The target was the nascent polypeptide-associated complex protein from Archaea.

Target sequence: MQRRINPREANRMMQRMGMQLKQIDDVTRVVIESATKKIIIDEPEVAIVTVQGQTVYQVGGGRTREEGPASASSDEDAKLVAAQAGVSAEEATNALRQSGGDLAQAIILLKQKKPS

Starting minibinder sequence: SIKVPEESLEVKPIRRNGRPMVRMLGRFSFRDEDGEIRRVINITEADTEAQGLRALEMAVEMLAVRLAAAQ

Predicted structure:
Amino acid sequence: MQRRINPREANRMMQRMGMQLKQIDDVTRVVIESATKKIIIDEPEVAIVTVQGQTVYQVGGGRTREEGPASASSDEDAKLVAAQAGVSAEEATNALRQSGGDLAQAIILLKQKKPS
Amino acid sequence: SIKVPEESLEVKPIRRNGRPMVRMLGRFSFRDEDGEIRRVINITEADTEAQGLRALEMAVEMLAVRLAAAQ
Repeated sequence: MQRRINPREANRMMQRMGMQLKQIDDVTRVVIESATKKIIIDEPEVAIVTVQGQTVYQVGGGRTREEGPASASSDEDAKLVAAQAGVSAEEATNALRQSGGDLAQAIILLKQKKPS
Repeated sequence: SIKVPEESLEVKPIRRNGRPMVRMLGRFSFRDEDGEIRRVINITEADTEAQGLRALEMAVEMLAVRLAAAQ
């Protein structure tokens, strides 16, 4: 069963749920940057949703890619993982690659190979 | 209402004007009425993780309502 709701009905439903929505037009790119990775979304659909006084940024559609700083500083990450897991730098590098650059996940992976 | 599967949830402690808060990023995917997979990233800042998760979930439910309002 497909339901189709016109824009007026959708707006009434949002008001009953205590929500407001503002679509941001003309967005060409969204960049979410952290210490370990960068997420880039090209030509996204961006909306700001207010839910009971709380703001949610909603990003949909577009073309998503991730750039990790692991390629730029992988030696330091490998040293940290190696020290923490008690393994060689080469083993830590391989675990980081398997974990997509996530240090905590790489350490967990390596510790599962060394049951105590 | 429609339940939307959560693919991942990232939580980071932050400070805003000296107040401890959390920044939350949730990745969701779902199948629209045409059968296509839609991906959405929801980001919020909240006083607690529980409060933030509720806001992310309500925003996903609102997205489902908006998609059902196709013209």

All structures and effects on binding described here were computed, not measured.

## Mutant 1: A69H

A69H left computed binding about where it was, so the starting design remained the running best. Ala69, near the end of the binder's helix, rested against Ile5 in a target loop. Histidine kept that contact and also reached the target's Pro7, but covering this extra surface brought no evident benefit.

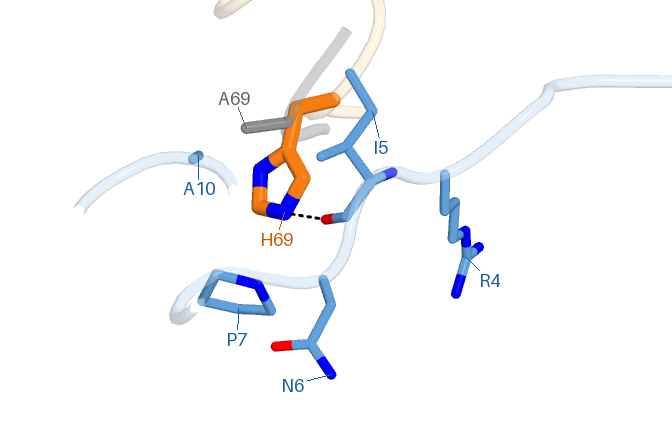
Close-up of A69H, with the old side chain in gray, the new one in orange, and target residues Arg4, Ile5, Asn6, Pro7 and Ala10 in blue. Dashes in these pictures mark polar contacts in a single prediction; the discussion ignores those that don't recur across predictions.

## Mutant 2: V65I

The V65I mutant performed on a par with the running best in silico and was not kept. In the binder's helix, Val65 lay against the target's Met13, whereas isoleucine, one carbon larger, lay against the target's Ala10. The binder's Glu33 also gained contact with the target's Gln2. Trading one nonpolar partner for another may have been a roughly even exchange.

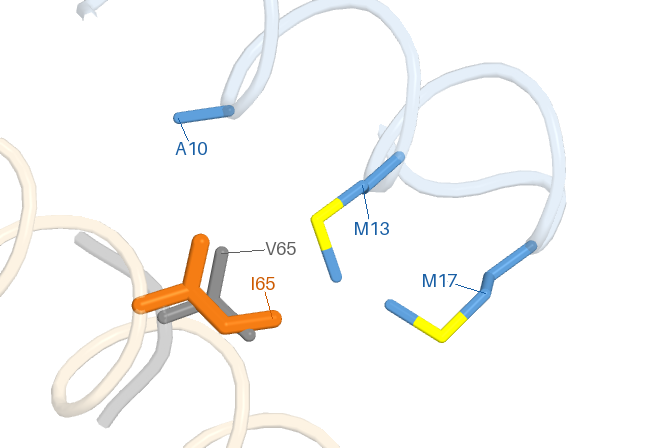
V65I beside target residues Ala10, Met13 and Met17.

## Mutant 3: E33K

The charge reversal E33K was computed to be essentially neutral and was set aside. Glu33, in a binder loop, only grazed the target's Arg3, and lysine made no lasting contact. An acid near an arginine can look like a useful pairing, but the indifference to reversal suggested that this one contributed little.

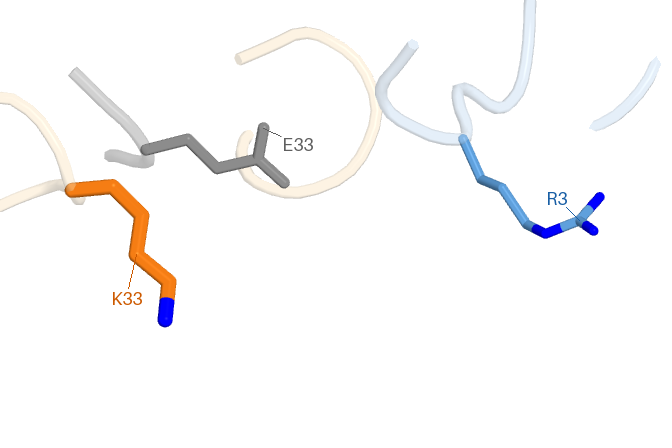
E33K with the target's Arg3.

## Mutant 4: L63Y

With L63Y, computed binding went up, and this mutant became the running best. Leu63 in the binder's helix had leaned on Gln58 of a target strand. Tyrosine kept that contact and extended to the target's Gly60. Glycine has no side chain and leaves the backbone exposed, which plausibly suited a flat aromatic ring.

Contacts also formed elsewhere. The binder's Arg39 made a backbone hydrogen bond with the target's Gly61, lengthening the pairing between the binder's third strand and the target. The binder's Arg27 met the target's Ile39, and the Ile41 residues of the two chains came together.

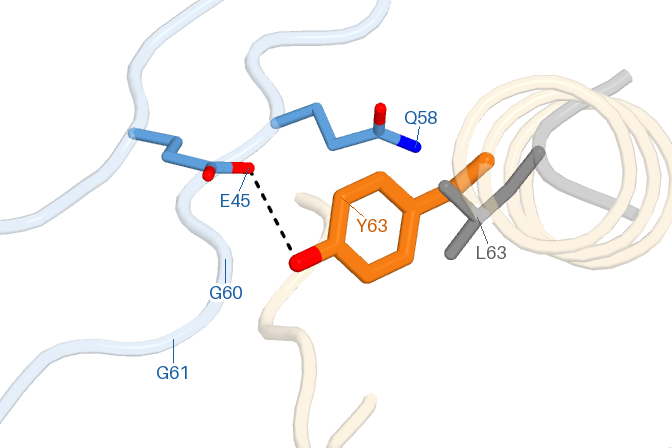
L63Y among target residues Glu45, Gln58, Gly60 and Gly61.

## Mutant 5: A46L

A46L underperformed the running best in silico and was dropped. Ala46, on the binder's third strand, had only brushed the target's Gln54, while leucine pressed against it. The fuller contact did not itself explain the decline, though a bulky hydrocarbon may have been a poor neighbor for the polar glutamine.

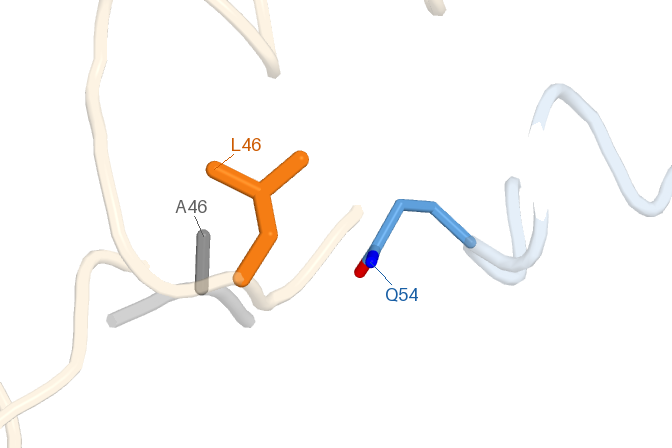
A46L next to the target's Gln54.

## Mutant 6: E33L, L67K and A68I

Together, E33L, L67K and A68I were computed to be favorable, and all three were carried into the new running best. None of the old residues had held a stable contact with the target. Now Leu33 in the binder's loop lay against the target's Arg4, while in the binder's helix Lys67 formed a salt bridge with the target's Glu45 and Ile68 met the target's Met1. The binder's Met58, Met62 and Val65 also gained contacts with the target's Met17, Met13 and Ala10, respectively.

Nonpolar packing along the target's N-terminal segment and a complementary charge were both plausible contributors. Since the mutations arrived together, none could be credited individually.

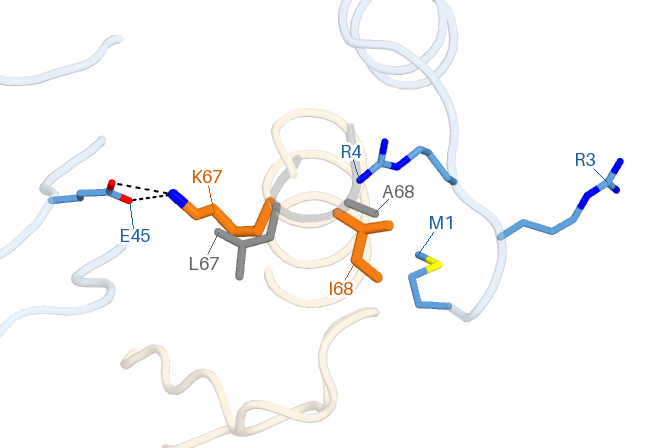
A68I and L67K with target residues Met1, Arg3, Arg4 and Glu45.

## Mutant 7: E45D

E45D made little difference to computed binding, and the running best stood. On the binder's third strand, glutamate and the shorter aspartate both skimmed the target's Gln54 and Thr55. The binder's Thr44 gained a hydrogen bond to the target's Gln54, while the binder's Leu33 and Arg66 lost contact with the target's Arg4 and Met14, respectively. Side-chain length seemed unimportant for this peripheral acid.

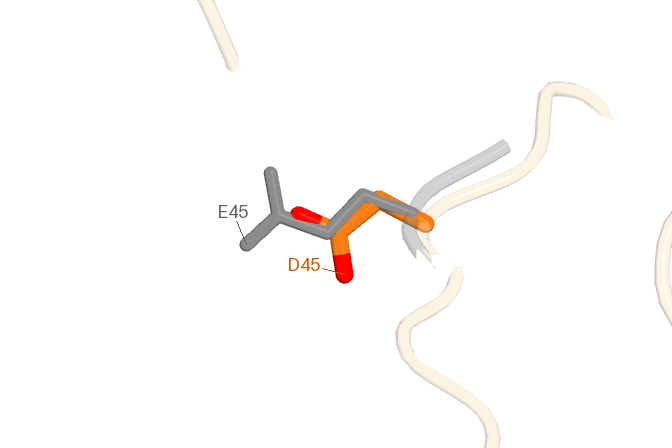
E45D, with no target residue near enough to be drawn.

## Mutant 8: A59Y

Computed binding went down sharply with A59Y, which was discarded. Ala59 in the binder's helix sat against the target's Val56, and its backbone hydrogen-bonded to the target's Gln58. Tyrosine retained both interactions and added the target's Met19, Val49 and Val51. Nearby, the binder's Asn42 gained packing against the target's Gln58, but the binder's Ala55 parted from the target's Gln54.

The likely trouble was size: a large ring in a snug hydrophobic space can touch many residues while keeping the helix from seating properly.

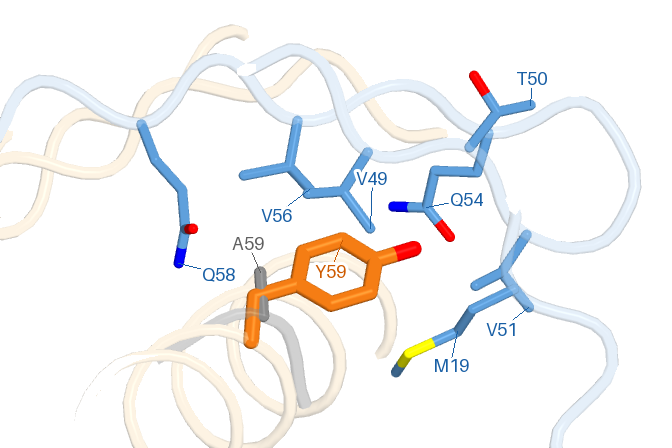
A59Y among target residues Met19, Val49, Val51, Gln54, Val56 and Gln58.

## Mutant 9: N42Y

N42Y was computed to be unfavorable and was not retained. From the binder's third strand, Asn42 contacted the target's Val56 and hydrogen-bonded to the target's Gln58. Tyrosine did both and also lay against Gln58, and the binder's Thr44 gained a hydrogen bond to the target's Gln54. However, the binder's Val40 lost its contact with Gln58, and the binder's Ala59 lost its hold on both Val56 and Gln58. The ring appeared to win its place at its neighbors' expense.

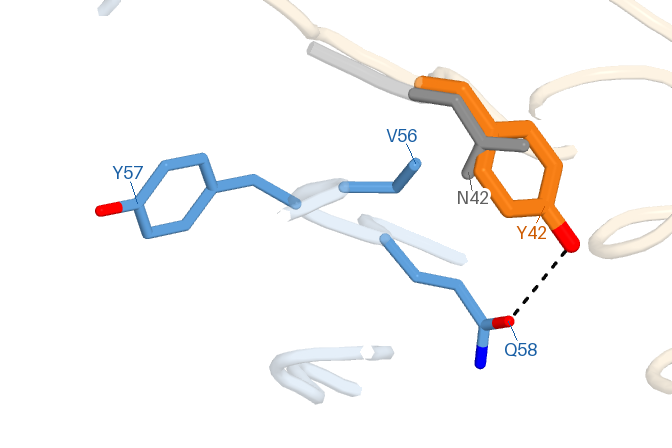
N42Y beside target residues Val56, Tyr57 and Gln58.

## Mutant 10: E45L, A59Y and A64T

The combination of E45L, A59Y and A64T underperformed by a wide margin in silico and was rejected. Beforehand, the binder's strand residue Glu45 had lightly touched the target's Gln54 and Thr55. In the binder's helix, Ala59 had engaged the target's Val56 and Gln58, and Ala64 had lacked a regular partner. The mutant could not be placed reliably on the target, so its contacts could not be interpreted. A59Y was the leading suspect, given its effect alone, although the other mutations may have contributed.

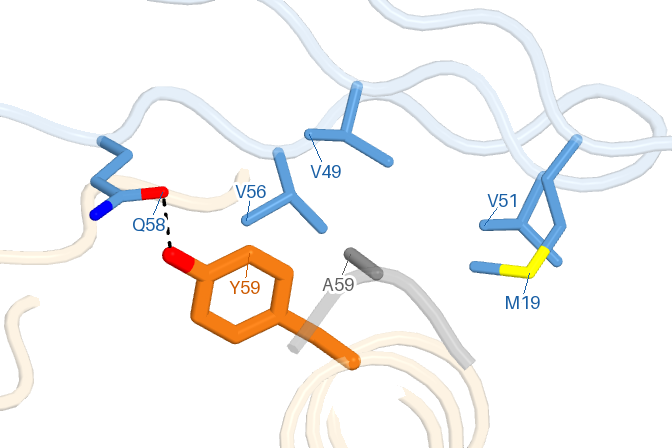
A59Y with target residues Met19, Val49, Val51, Val56 and Gln58.

## Mutant 11: L25W, A55L and I68F

When L25W, A55L and I68F were introduced together, computed binding went down, and none was kept. Leu25 on the binder's second strand had contacted the target's Ile32, but tryptophan found no consistent partner. In the helix, Leu55 touched the target's Val51 and Gln54, as alanine had. Phe68 exchanged the target's Met1 for Gln2 and made a backbone hydrogen bond with the target's Ile5.

Among other shifts, the binder's Met62 lost the target's Met13. Enlarging three side chains at once may have disturbed the fit, but the cost could not be assigned to any one of them.

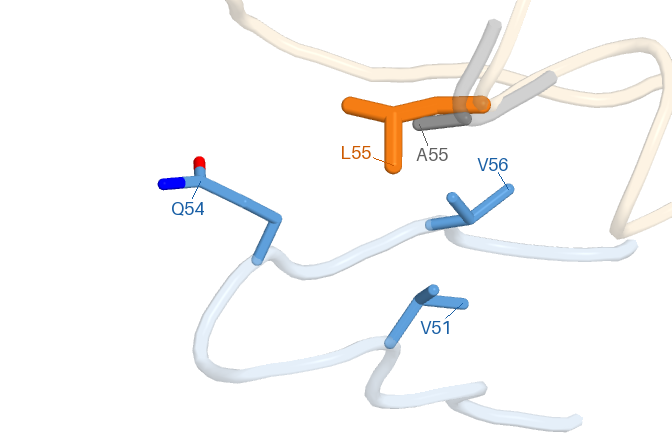
A55L beside target residues Val51, Gln54 and Val56.

## Mutant 12: V60Q

V60Q roughly matched the running best in silico and was not adopted. Valine at this position in the binder's helix made only glancing contact with the target's Gln58, as did glutamine. The new amide could have donated or accepted hydrogen bonds, but it formed none with the target.

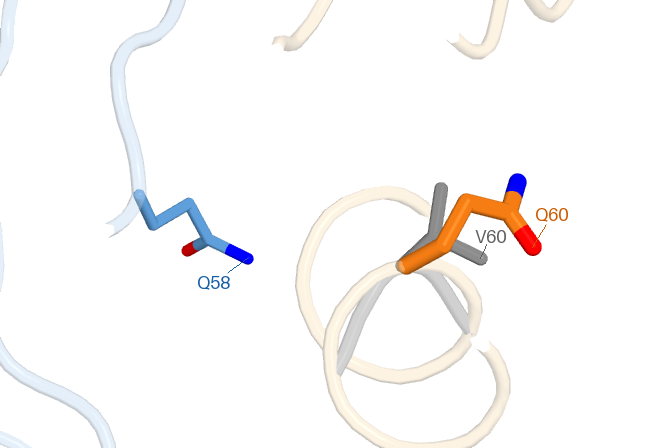
V60Q near the target's Gln58.

## Mutant 13: I43R

Computed binding held about steady with I43R, so the running best kept its isoleucine. On the binder's third strand, Ile43 touched the target's Ile32 and shared a backbone hydrogen bond with the target's Tyr57. Arginine gave up the packing but preserved the bond, while the binder's Leu33 and Asn42 gained packing against the target's Gln2 and Gln58, respectively. Strands pair through their backbones, which may explain why so drastic a side-chain change was tolerated.

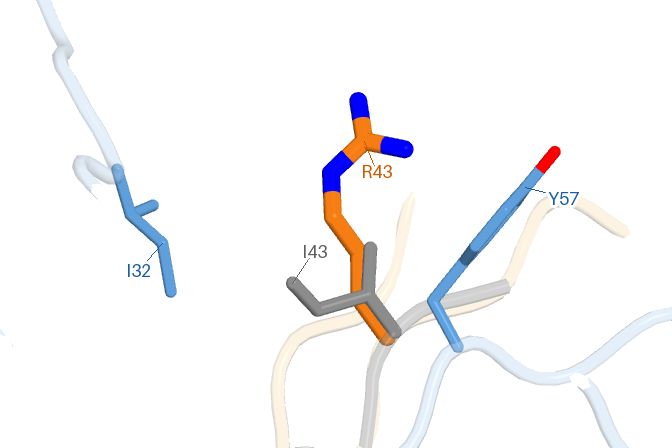
I43R with target residues Ile32 and Tyr57.

## Mutant 14: V60A

V60A outperformed the running best in silico and took its place. Like valine, alanine at this helix position scarcely reached the target's Gln58, so the direct contact did not explain the gain. Farther away, the binder's Leu33 added contacts with the target's Gln2 and Arg3, and the binder's Arg66 formed a salt bridge with the target's Glu45. The binder's Ala69 lost contact with the target's Asn6.

Alanine suits helices better than valine does, but so does glutamine, which had been neutral here. Its small size may therefore have mattered, perhaps by letting the helix settle differently.

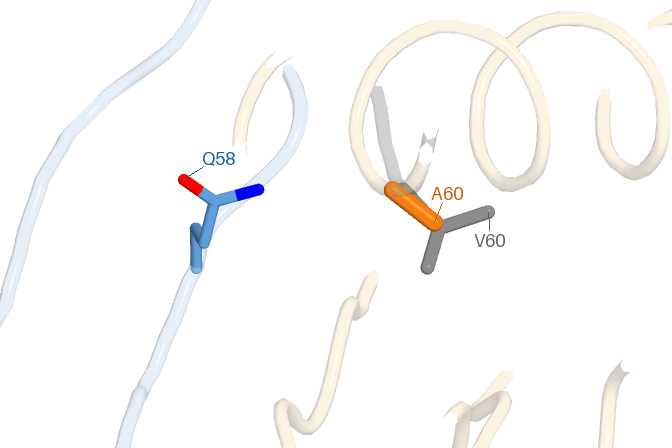
V60A near the target's Gln58.

## Mutant 15: A59T

A59T was computed to be about neutral and was not carried forward. Threonine preserved alanine's contact with the target's Val56 and its backbone hydrogen bond to the target's Gln58, and it also reached the target's Met19 and Val49. Set beside A59Y, this suggested that the space under the binder's helix could take a slightly larger side chain, without reward, but not a bulky ring.

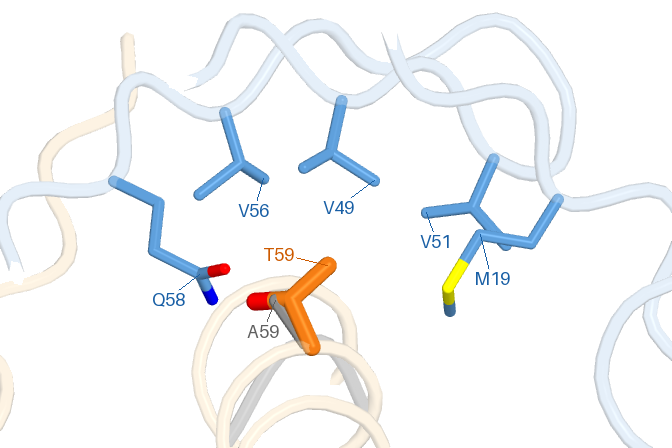
A59T among target residues Met19, Val49, Val51, Val56 and Gln58.

## Mutant 16: N42S, R66W and K67I

The mutant carrying N42S, R66W and K67I underperformed in silico, leaving the running best in place. On the binder's strand, Ser42 kept the hydrogen bond to the target's Gln58 but no longer reached the target's Val56. In the helix, Trp66 stayed on the target's Leu21 and traded the target's Met14 for Gln23 and Ala47. Neither Trp66 nor Ile67 could maintain the salt bridges to the target's Glu45, although the binder's Arg38 formed one instead.

Removing both positive charges beside that acid was a plausible cost, as was the lost packing at position 42, but this mutant did not separate them.

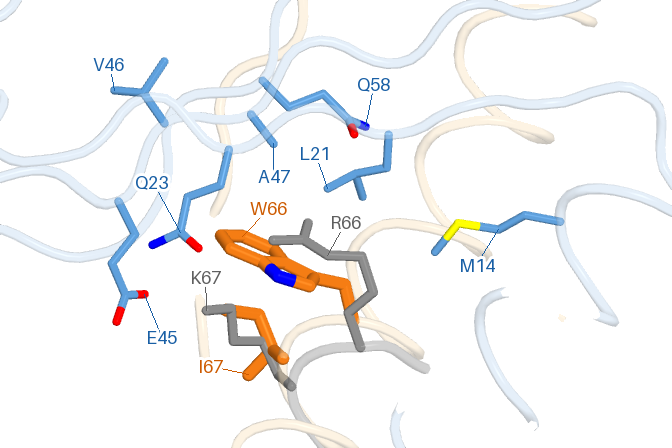
R66W and K67I with target residues including Met14, Leu21, Gln23, Glu45 and Ala47.

## Mutant 17: K67Y

K67Y brought no appreciable change in computed binding, and lysine was retained. Lys67 in the binder's helix had paired with the target's Glu45, whereas tyrosine made no persistent target contact. The binder's Arg66 also lost its salt bridge to that glutamate, and the binder's Arg39 lost its backbone bond to the target's Gly61. A new hydrogen bond from the binder's Tyr63 to the target's Glu45 may have compensated, or the salt bridges may have been worth little. Either reading cautioned against blaming the previous mutant's decline on those bridges alone.

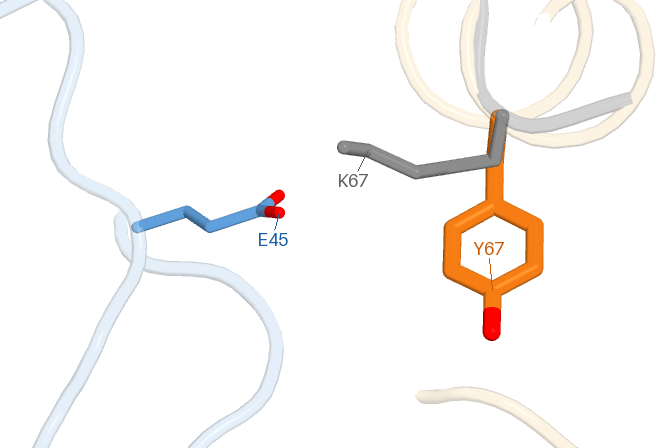
K67Y with the target's Glu45.

## Mutant 18: T44V

In silico, T44V came out about level with the running best and was passed over. Thr44 on the binder's third strand contacted the target's Val56 and hydrogen-bonded to the backbone of the target's Thr55. Valine, similar in shape but lacking the hydroxyl, kept only the packing. The bond may have offered little net benefit, since polar groups must give up water to pair with each other.

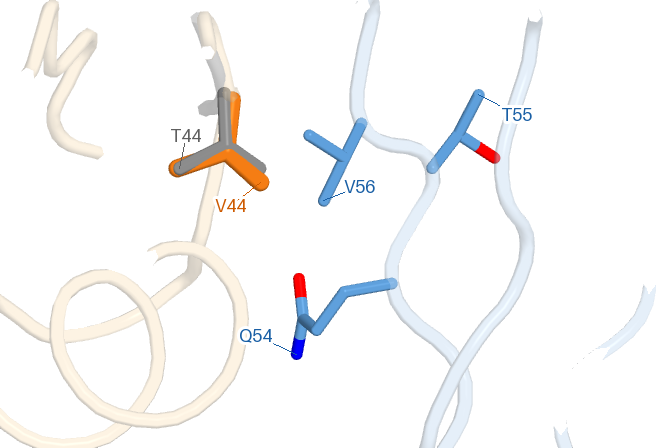
T44V beside target residues Gln54, Thr55 and Val56.

## Mutant 19: L56Q

L56Q left computed binding largely unchanged and was not kept. Leu56 in the binder's helix was only just within reach of the target's Val56, and glutamine had no regular contact. The binder's Ala69 regained the target's Asn6, while the binder's Leu33, Arg66 and Ile68 lost the target's Arg3, Met14 and Gln2, respectively. Position 56 seemed to contribute little directly.

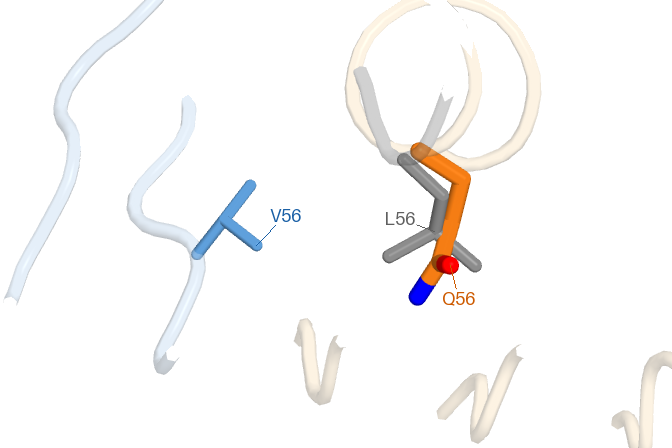
L56Q near the target's Val56.

## The final design

The overall best was mutant 14, which carried E33L, V60A, L63Y, L67K and A68I. It outperformed the starting design in silico by a large margin, and its interface was predicted with confidence.

Final sequence: SIKVPEESLEVKPIRRNGRPMVRMLGRFSFRDLDGEIRRVINITEADTEAQGLRALEMAAEMYAVRKIAAQ

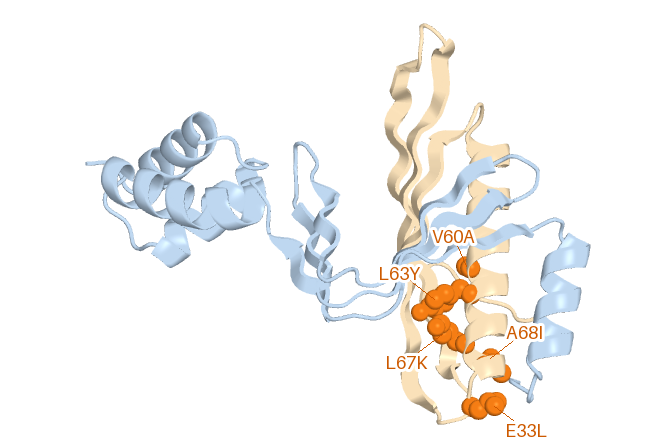
The whole final complex, with the target in pale blue, the binder in pale orange, and side chains that differ from the start as orange spheres.

## What the predictions favored

The predictions favored a binder that paired a strand with the target and laid a helix over the adjoining nonpolar surface. Binder residues 39, 41 and 43 made backbone hydrogen bonds with the target's Gly61, Val59 and Tyr57. Along that binder strand, positions 43 and 44 tolerated the substitutions tried, while position 42 was best served by a compact, polar asparagine.

On the binder's helix, the hydrophobic Met58, Met62 and Val65 covered the target's methionine-rich patch. The preferred side chains nearby were a small one at position 59, alanine at 60, and tyrosine at 63, over the target's Gln58 and Gly60. The binder's nonpolar Leu33 and Ile68, facing the target's N-terminal segment, were favored as a group with Lys67, although salt bridges to the target's Glu45 appeared replaceable.

The main thing to avoid, by these predictions, was added bulk facing the target's Gln54 and Val56: above all tyrosine at binder position 59, but also tyrosine at 42 or leucine at 46. Each of these side chains touched more of the target than the one it replaced, yet computed binding went down.